# Side-chain swaps in a minibinder against bacterial dephospho-CoA kinase

This site on bacterial dephospho-CoA kinase asks a binder to handle two kinds of chemistry at once. Aliphatic and aromatic side chains, which favor burial, lie among arginines, lysine and carboxylates, which need water or a polar partner. The binder is an 80-residue protein with four helices and a very acidic loop between the third and fourth. All structures and binding outcomes here are computer predictions, not measurements.

Target sequence: MLTVGLTGGIGSGKSTVSDLFSNLGVPIIDTDLISHRLLEPDQSGYEKVVAHFGDKLLGKNQQIDRRQLRRVVFNDEAEKLWLEATLHPIIYRQTQQQMEQLKATDYVIVVIPLLFETDFRALLDRILVIDCCPETQIRRLTARDHIDLNLARLMLAQQWTNEARLERADDVIHNGSDLDIDLDQQVAKLHHKYLLLAA

Starting binder: QSPEELLEEAIEIGRRLAGDDEELYEEFVEFVRNRFDNGGPFNRFEVAMMLLDFFGDDDDDDDDDDLSWFFFWIFLRRNR

A model of the two together, with the target as the first chain:
Amino acid sequence: MLTVGLTGGIGSGKSTVSDLFSNLGVPIIDTDLISHRLLEPDQSGYEKVVAHFGDKLLGKNQQIDRRQLRRVVFNDEAEKLWLEATLHPIIYRQTQQQMEQLKATDYVIVVIPLLFETDFRALLDRILVIDCCPETQIRRLTARDHIDLNLARLMLAQQWTNEARLERADDVIHNGSDLDIDLDQQVAKLHHKYLLLAA
Amino acid sequence: QSPEELLEEAIEIGRRLAGDDEELYEEFVEFVRNRFDNGGPFNRFEVAMMLLDFFGDDDDDDDDDDLSWFFFWIFLRRNR
């Protein structure tokens, strides 16, 4: 089974691209969804976090107050390091387990928002990058997502540059402007390519 | 940019993002001022995280991104 990592910066169109692959019948593994779920009450991430921080982080219905967790970790470097070291291996292992469940599949798209900032690359045969210029990302964040312009600039400054991602890509989808086009055609071409590579 | 200028910028952005929600704005200003007075480094990344934590939407407008969760992951890895 061929494993294809899909990544791009904030506002680059990762969900739009992954949905197009899904509409062609391609399995999608979403590591962002995995990371959200692992803090649910019946998950191993929840158990470890509650055991470490205690019941003071629990809100109503025994759910972890994610905002309070972020604030505690924001103010304490030791807790930040602990949380990263605890959660990342769980996300990595669950991603591997979902891949193993798909062994009768030609290829899989694995959505990894921080692909180059993490060690997930070792799980992947190919890296697909969404090419989106900073101006378009800012326009989407400010116009569509109602993010303040200065906040949007601060957020983009914290990620790898588009150029740095493109240097590491095996494949590219262009989603830089309204004139750049036909994501359907680009996805269809890549779909054919990945079926051939998987054969 | 001085820490005092960054604090003023953070409060100004918070004013715009809070809109008519005075209680949220006052809570944010108290949090930021406390961080400025008693915290460690006060830099542009930390200001972005505080703004997103108070005024970000965890579950809407995120066809592609959960912005609060995405930046939390960047924060966790920033010193690695």

Each mutant is built on and compared with the parent, the best design up to that point. Swaps always refer to the binder.

Mutant 1. Arg16Glu/Ala48Val/Trp69Phe/Phe70Lys alters a salt bridge to target Asp148, a contact with Leu154, an indole against Ser35, His36 and Leu39, and a ring against Ile10, Pro113, Leu114 and Gln159, respectively. Predicted binding is essentially unchanged, and the parent stays. Val48 also reaches target Met155 and Gln158, but Glu16 loses the salt bridge, Phe69 loses the hydrogen bond to Ser35, and Lys70 trades its packing for a salt bridge to Asp32. Gains and losses may cancel.

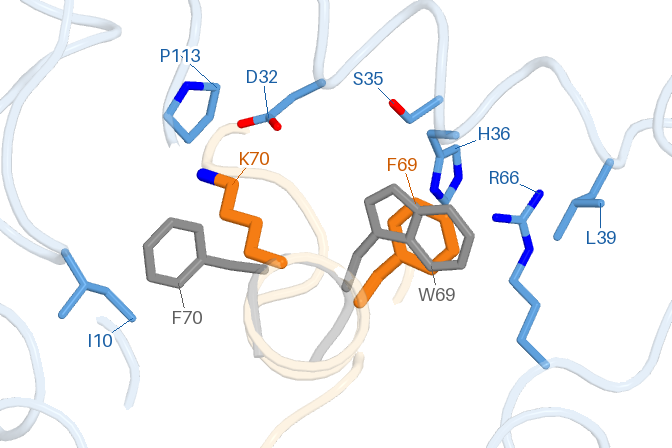
Trp69Phe and Phe70Lys near target Asp32, Ser35, His36 and Pro113, with old side chains gray, new ones orange and target residues blue. Throughout, dashed lines are the polar contacts of just the one model drawn; the discussion ignores those that don't recur across predictions.

Mutant 2. Leu51Trp/Asp53Gln changes two helix 3 residues: the leucine rests on target Leu151, and the aspartate pairs with Arg67, Arg70 and Arg71. The mutant is predicted to bind worse, and no reliable pose emerges. Lost charge pairing or the indole's bulk could be responsible.

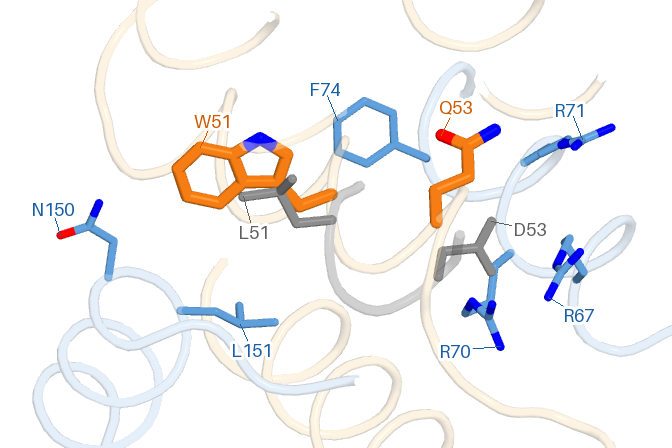
Asp53Gln and Leu51Trp with target Arg67, Arg70, Arg71 and Leu151.

Mutant 3. Ala48Val, alone this time, enlarges the helix 3 side chain facing target Leu154. Predicted affinity increases sharply, and this becomes the parent. Val48 touches both Leu154 and Met155, suggesting that its extra methyl groups fill hydrophobic space that alanine leaves open. The other swaps in mutant 1 probably masked this benefit.

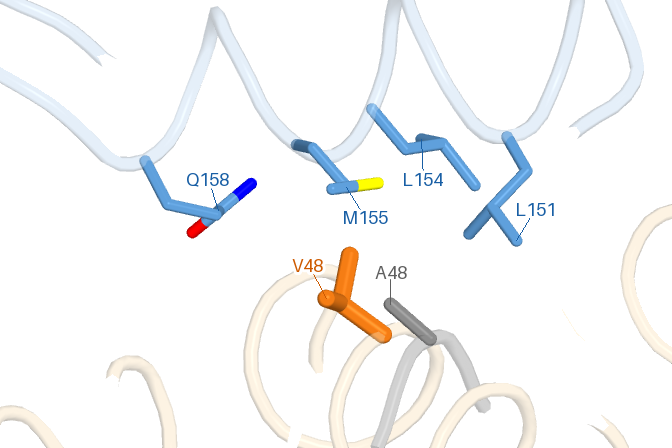
Ala48Val beside target Leu151, Leu154, Met155 and Gln158.

Mutant 4. Arg35Tyr replaces a helix 2 arginine that lies against target Phe74 and hydrogen-bonds to its backbone and to Asn75. The modelled interaction gets weaker. Tyrosine keeps the packing but neither bond, so the arginine's long reach and hydrogen-bond donors appear to matter.

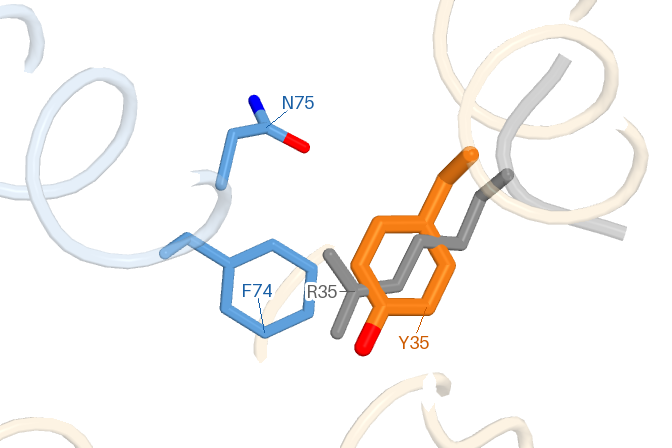
Arg35Tyr with target Phe74 and Asn75.

Mutant 5. Arg80Ile changes the binder's last residue, which has no persistent target contact in this parent. Predicted affinity stays about level, and the swap is not kept. Ile80 meets target Glu84, but a nonpolar group at the chain end probably gains little from an acidic neighbor.

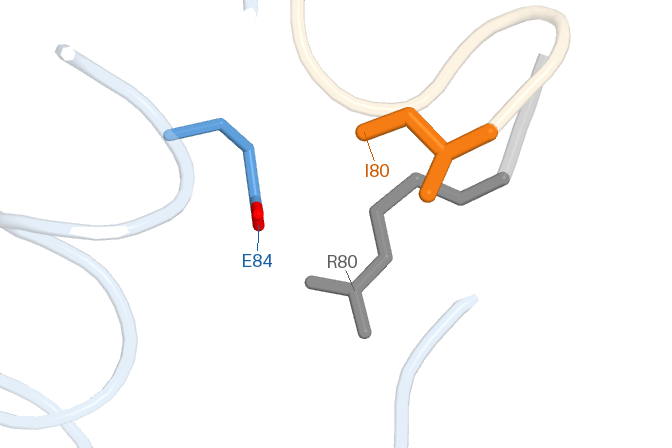
Arg80Ile next to target Glu84.

Mutant 6. Leu67Ile/Trp69Asp falls at the start of helix 4, where the leucine touches target Met155 and the tryptophan covers Ser35, His36 and Leu39. Predicted binding is reduced. Ile67 contacts target Ile10, Arg144 and Met155, whereas Asp69 makes only a hydrogen bond to His36, and binder Asp64 and Asp66 lose their bonds to the target. Removing the broad aromatic surface is a plausible cause, though neither swap is tested alone.

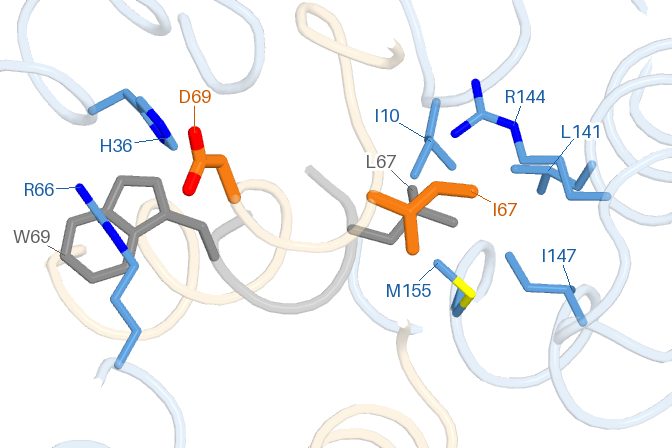
Leu67Ile and Trp69Asp with target Ile10, His36, Arg144 and Met155.

Mutant 7. Arg35Ile/Asp61Glu replaces the arginine bonded to target Phe74 and Asn75, along with a loop aspartate that has no lasting contact. This pair is predicted to bind worse. Glu61 remains unengaged, Ile35 only grazes Asn75, and binder Glu46 and Met50 come away from Phe74. As in mutant 4, the arginine's hydrogen bonds are the likely loss.

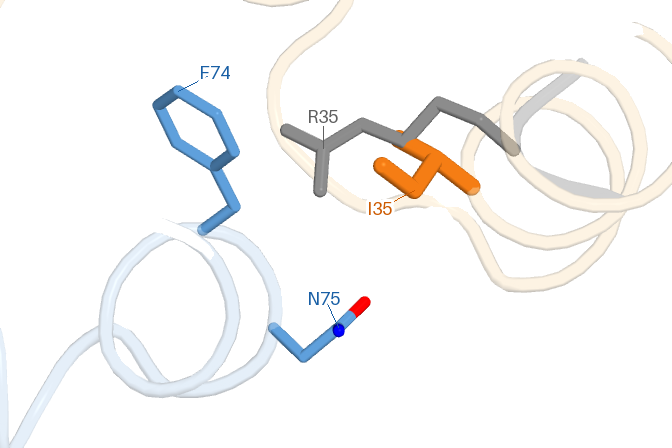
Arg35Ile with target Phe74 and Asn75.

Mutant 8. Glu46Thr/Ile74Leu changes a helix 3 glutamate against target Phe74 and a helix 4 isoleucine against Leu114. The modelled interaction gets stronger, and both swaps pass into the parent. Each new residue keeps the same partner, while binder Trp69 moves from target Ser35 toward Arg66 and Arg70. Removing a charge beside an aromatic ring may help, as may leucine's greater helix propensity, but the contributions cannot be separated.

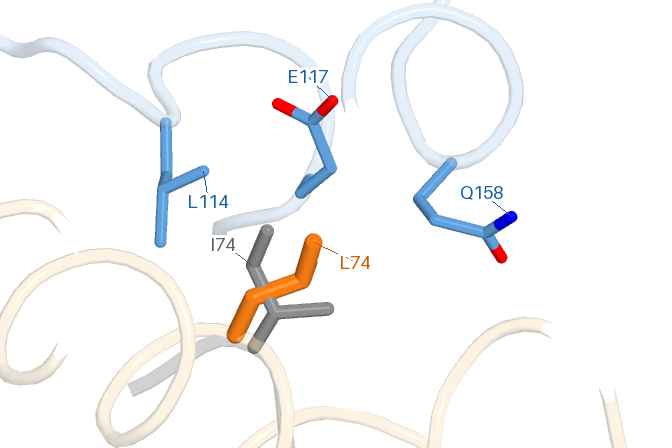
Ile74Leu with target Leu114, Glu117 and Gln158.

Mutant 9. Ser68Tyr enlarges a helix 4 residue that only brushes target Arg70. Predicted affinity decreases. Tyr68 lies against Arg70, but binder Trp69 loses that contact, so the new ring may simply compete with its neighbor.

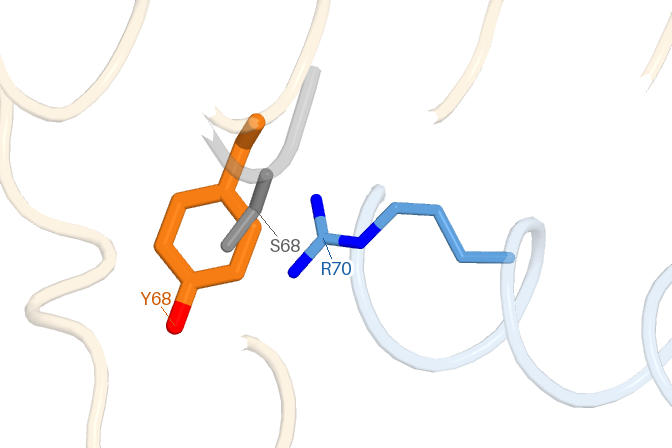
Ser68Tyr beside target Arg70.

Mutant 10. Val48Lys/Arg78Lys replaces the valine on target Leu154 and Met155, and a tail arginine hydrogen-bonded to Lys80 and the Gln158 backbone. The mutant is predicted to bind much worse, with no dependable pose. Placing a charge in the hydrophobic space identified by mutant 3 is the likelier cause, although the tail swap may contribute.

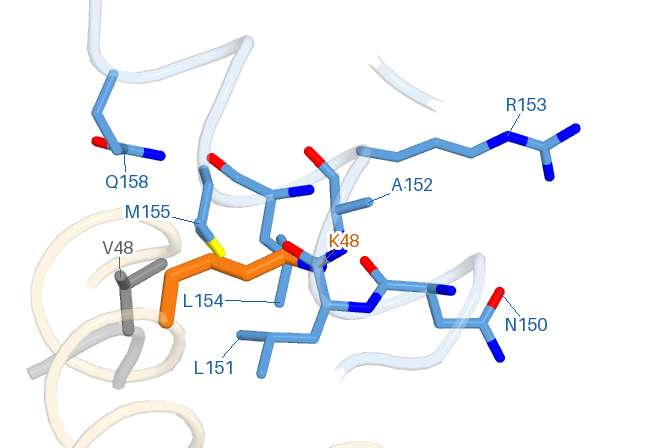
Val48Lys laid onto the parent's pose, near target Leu151, Leu154 and Met155.

Mutant 11. Thr46Val exchanges a hydroxyl for a methyl on the side chain touching target Phe74. The modelled interaction gets far weaker. Val46 still meets Phe74, and the scattered changes elsewhere, including lost contacts with target Arg144, do not explain so large a drop. Since glutamate also serves in earlier parents, the position may need a polar group.

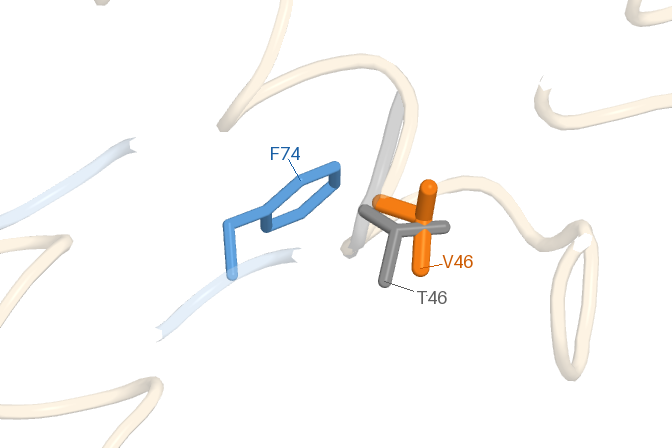
Thr46Val against target Phe74.

Mutant 12. Ile13Met/Phe70Leu/Phe75Val/Arg80His alters a helix 1 contact with target Asn150, the ring among Ile10, Pro113, Leu114 and Gln159, the ring on Val73, Phe74 and Lys80, and a salt bridge that this parent makes to Glu77. Predicted binding is greatly reduced. Met13 adds target Leu154, but Leu70 retains only Pro113, Val75 only Lys80, and His80 no stable partner. Shrinking both aromatics probably leaves hydrophobic surface uncovered, though no swap is isolated.

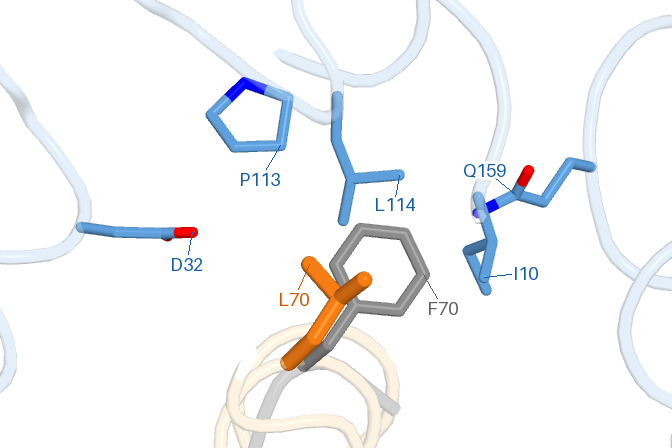
Phe70Leu with target Ile10, Pro113, Leu114 and Gln159.

Mutant 13. Arg44Pro/Asp65Glu/Phe70Tyr/Trp73Met changes an arginine on target Leu154, a loop residue whose backbone bonds to Arg144, the same ring at position 70, and an indole against Ser35, Leu87 and Ile91. This combination is predicted to bind better and is carried forward whole. Tyr70 preserves the phenylalanine's packing and adds a hydrogen bond to target Gln159. Pro44, Glu65 and Met73 make only light contact, while binder Trp69 regains its bond to target Ser35. The tyrosine hydroxyl is an attractive explanation, but the gain belongs to the set.

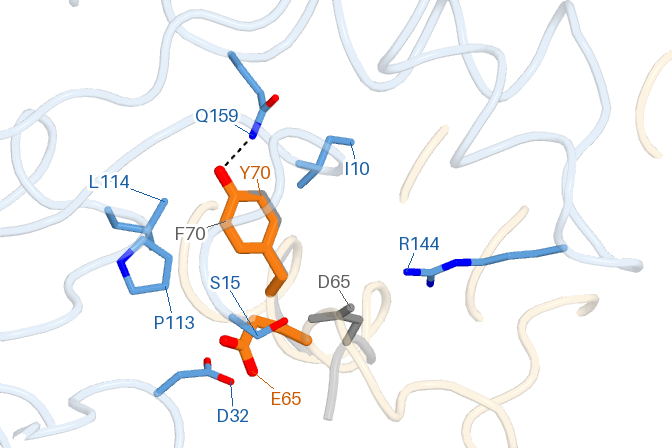
Phe70Tyr and Asp65Glu with target Ile10, Asp32, Leu114, Arg144 and Gln159.

Mutant 14. Asp64His/Phe75Trp replaces a loop aspartate paired with target Arg144 and the helix 4 ring on Val73, Phe74 and Lys80. Predicted binding barely moves, so the parent stands. Trp75 makes the same contacts as phenylalanine, and His64 gives up the salt bridge to skim target Asp30 and Asp32. The larger ring seems tolerated and this ion pair dispensable, unless their effects offset.

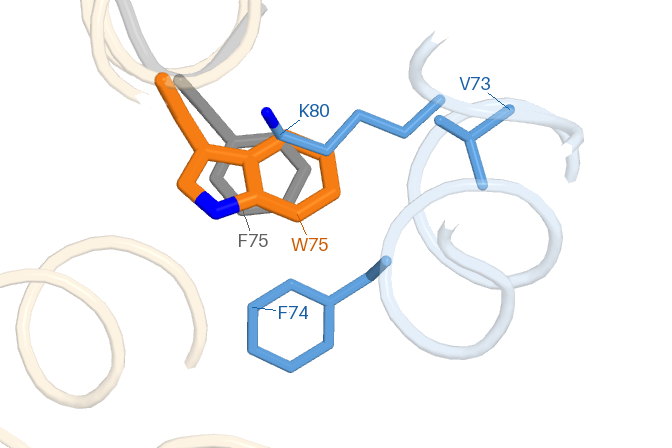
Phe75Trp with target Val73, Phe74 and Lys80.

Mutant 15. Asp57Ser/Phe71His/Phe72Ala/Arg78Glu affects a loop residue grazing target His146, a ring on Ile10, Met155 and Gln158, another on Arg70, Val73 and Leu83, and a tail residue whose backbone bonds to Lys80. Predicted affinity falls steeply. The binder shifts: His71 now bonds to target Asp32 and Ser35, the Ser57 backbone bonds to Arg67, and Ala72 and Glu78 lack steady partners. The two phenylalanines probably hold helix 4 in place, a role the new polar contacts seem unable to fill.

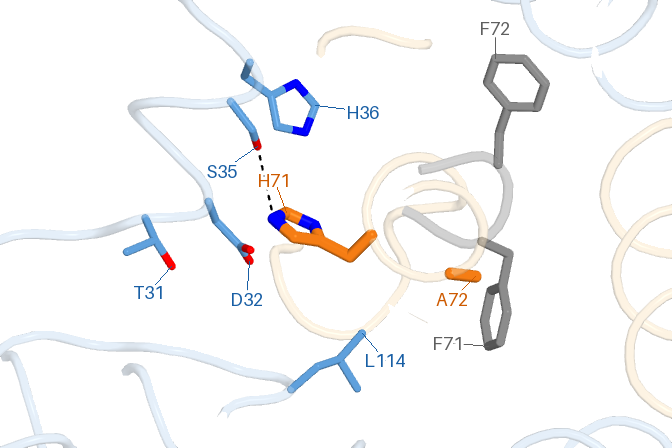
Phe71His and Phe72Ala near target Asp32, Ser35 and His36, with the old binder laid onto the new pose.

Mutant 16. Gly40Leu adds a side chain in the loop before helix 3, where glycine has no regular target contact. The modelled interaction is about as strong as before, and the swap is dropped. Leu40 reaches target Asn75, a polar residue that presumably offers little hydrophobic burial.

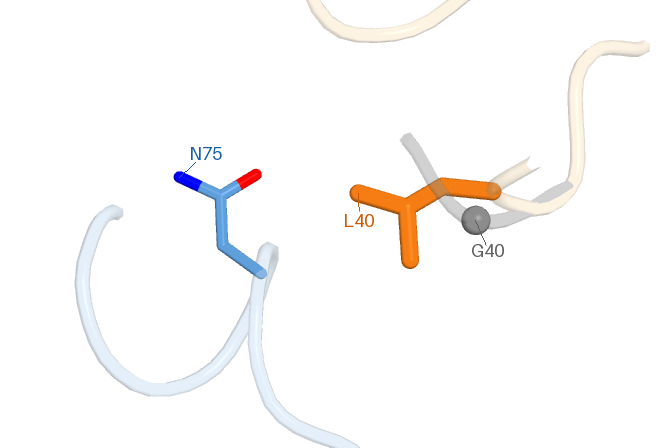
Gly40Leu beside target Asn75.

Mutant 17. Leu17Phe/Pro44Asp/Phe71Arg/Phe72Trp changes a helix 1 contact with target Asp148, a proline lightly touching Leu154 and Gln158, and the adjacent helix 4 rings replaced in mutant 15. The result is predicted to bind far worse. Phe17 adds target Leu151 and Asp44 meets Leu154, but the pose shifts, leaving Arg71 near the like-charged target Arg70 and Trp72 on Leu39 and Arg66. Lost hydrophobic anchoring and charge repulsion may both contribute.

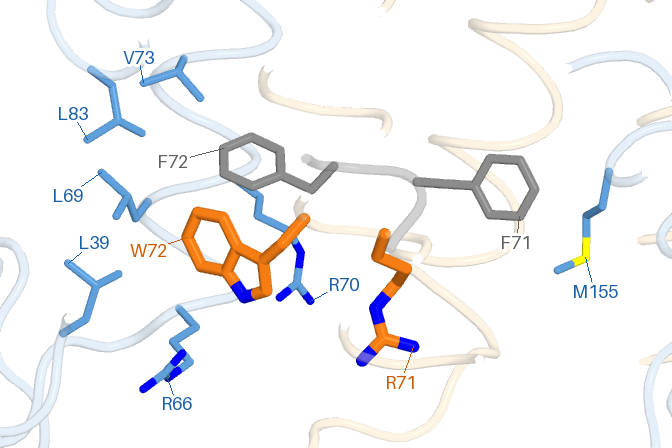
Phe72Trp and Phe71Arg with target Leu39, Arg66, Arg70 and Met155.

Mutant 18. Gly56Tyr/Phe75Trp changes a loop glycine just touching target His146 and, again, the ring on Val73, Phe74 and Lys80. Predicted affinity is much the same, and the parent is retained. Trp75 keeps those partners, while Tyr56 lies on target His146, Ile147 and Leu151 and bonds to the backbone of His146 and Asp148. Why these added contacts bring no gain is unclear.

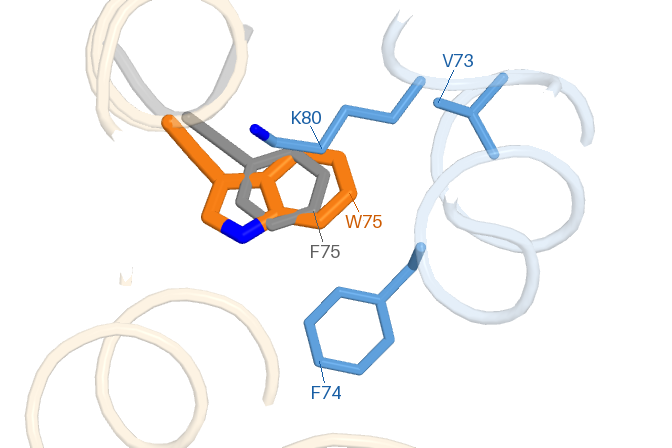
Phe75Trp against target Val73, Phe74 and Lys80.

The best design is mutant 13, which carries Arg44Pro/Glu46Thr/Ala48Val/Asp65Glu/Phe70Tyr/Trp73Met/Ile74Leu. It is predicted to bind far better than the starting binder, and its interface is modelled with confidence.

Final binder: QSPEELLEEAIEIGRRLAGDDEELYEEFVEFVRNRFDNGGPFNPFTVVMMLLDFFGDDDDDDDDEDLSWYFFMLFLRRNR

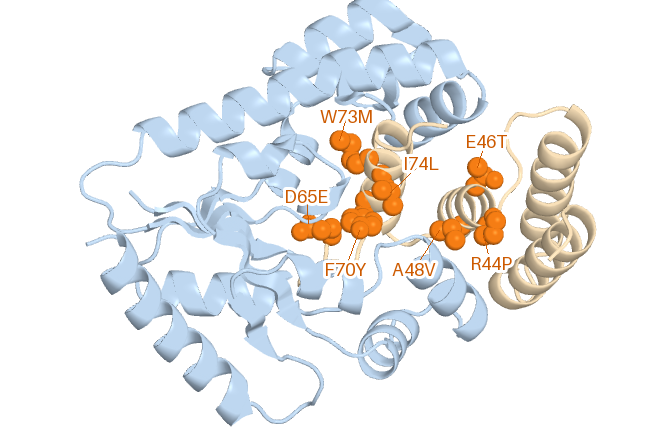
The final complex, with the target pale blue, the binder pale orange and side chains that differ from the start as orange spheres.

The predictions favor a binder that lays an aromatic-rich helix across this site. Binder Tyr70 and Phe71 cover target Ile10, Pro113, Leu114 and Met155, with the tyrosine hydroxyl reaching Gln159, while Leu74 also meets Leu114. Binder Phe72 and a phenylalanine or tryptophan at 75 cover the surface around target Val73, and Trp69 lies over Ser35, His36 and Leu39. The evidence for these residues comes from combined swaps. Single swaps give firmer support to a compact hydrophobic valine at binder position 48, against target Leu154 and Met155, and to threonine over valine at 46 and arginine at 35, both at target Phe74. Binder Asp53 supplies a matching charge for target Arg67 and Arg71 and appears worth keeping.

The predictions disfavor tyrosine at 68, loss of the hydrogen bonds at 35, and combinations that put a charge at 48 or 71 or shrink the rings at 69 to 72 and 75 to small side chains. Extra contacts from the binder's loops or terminus, at positions 40, 56 and 80, bring no clear predicted benefit.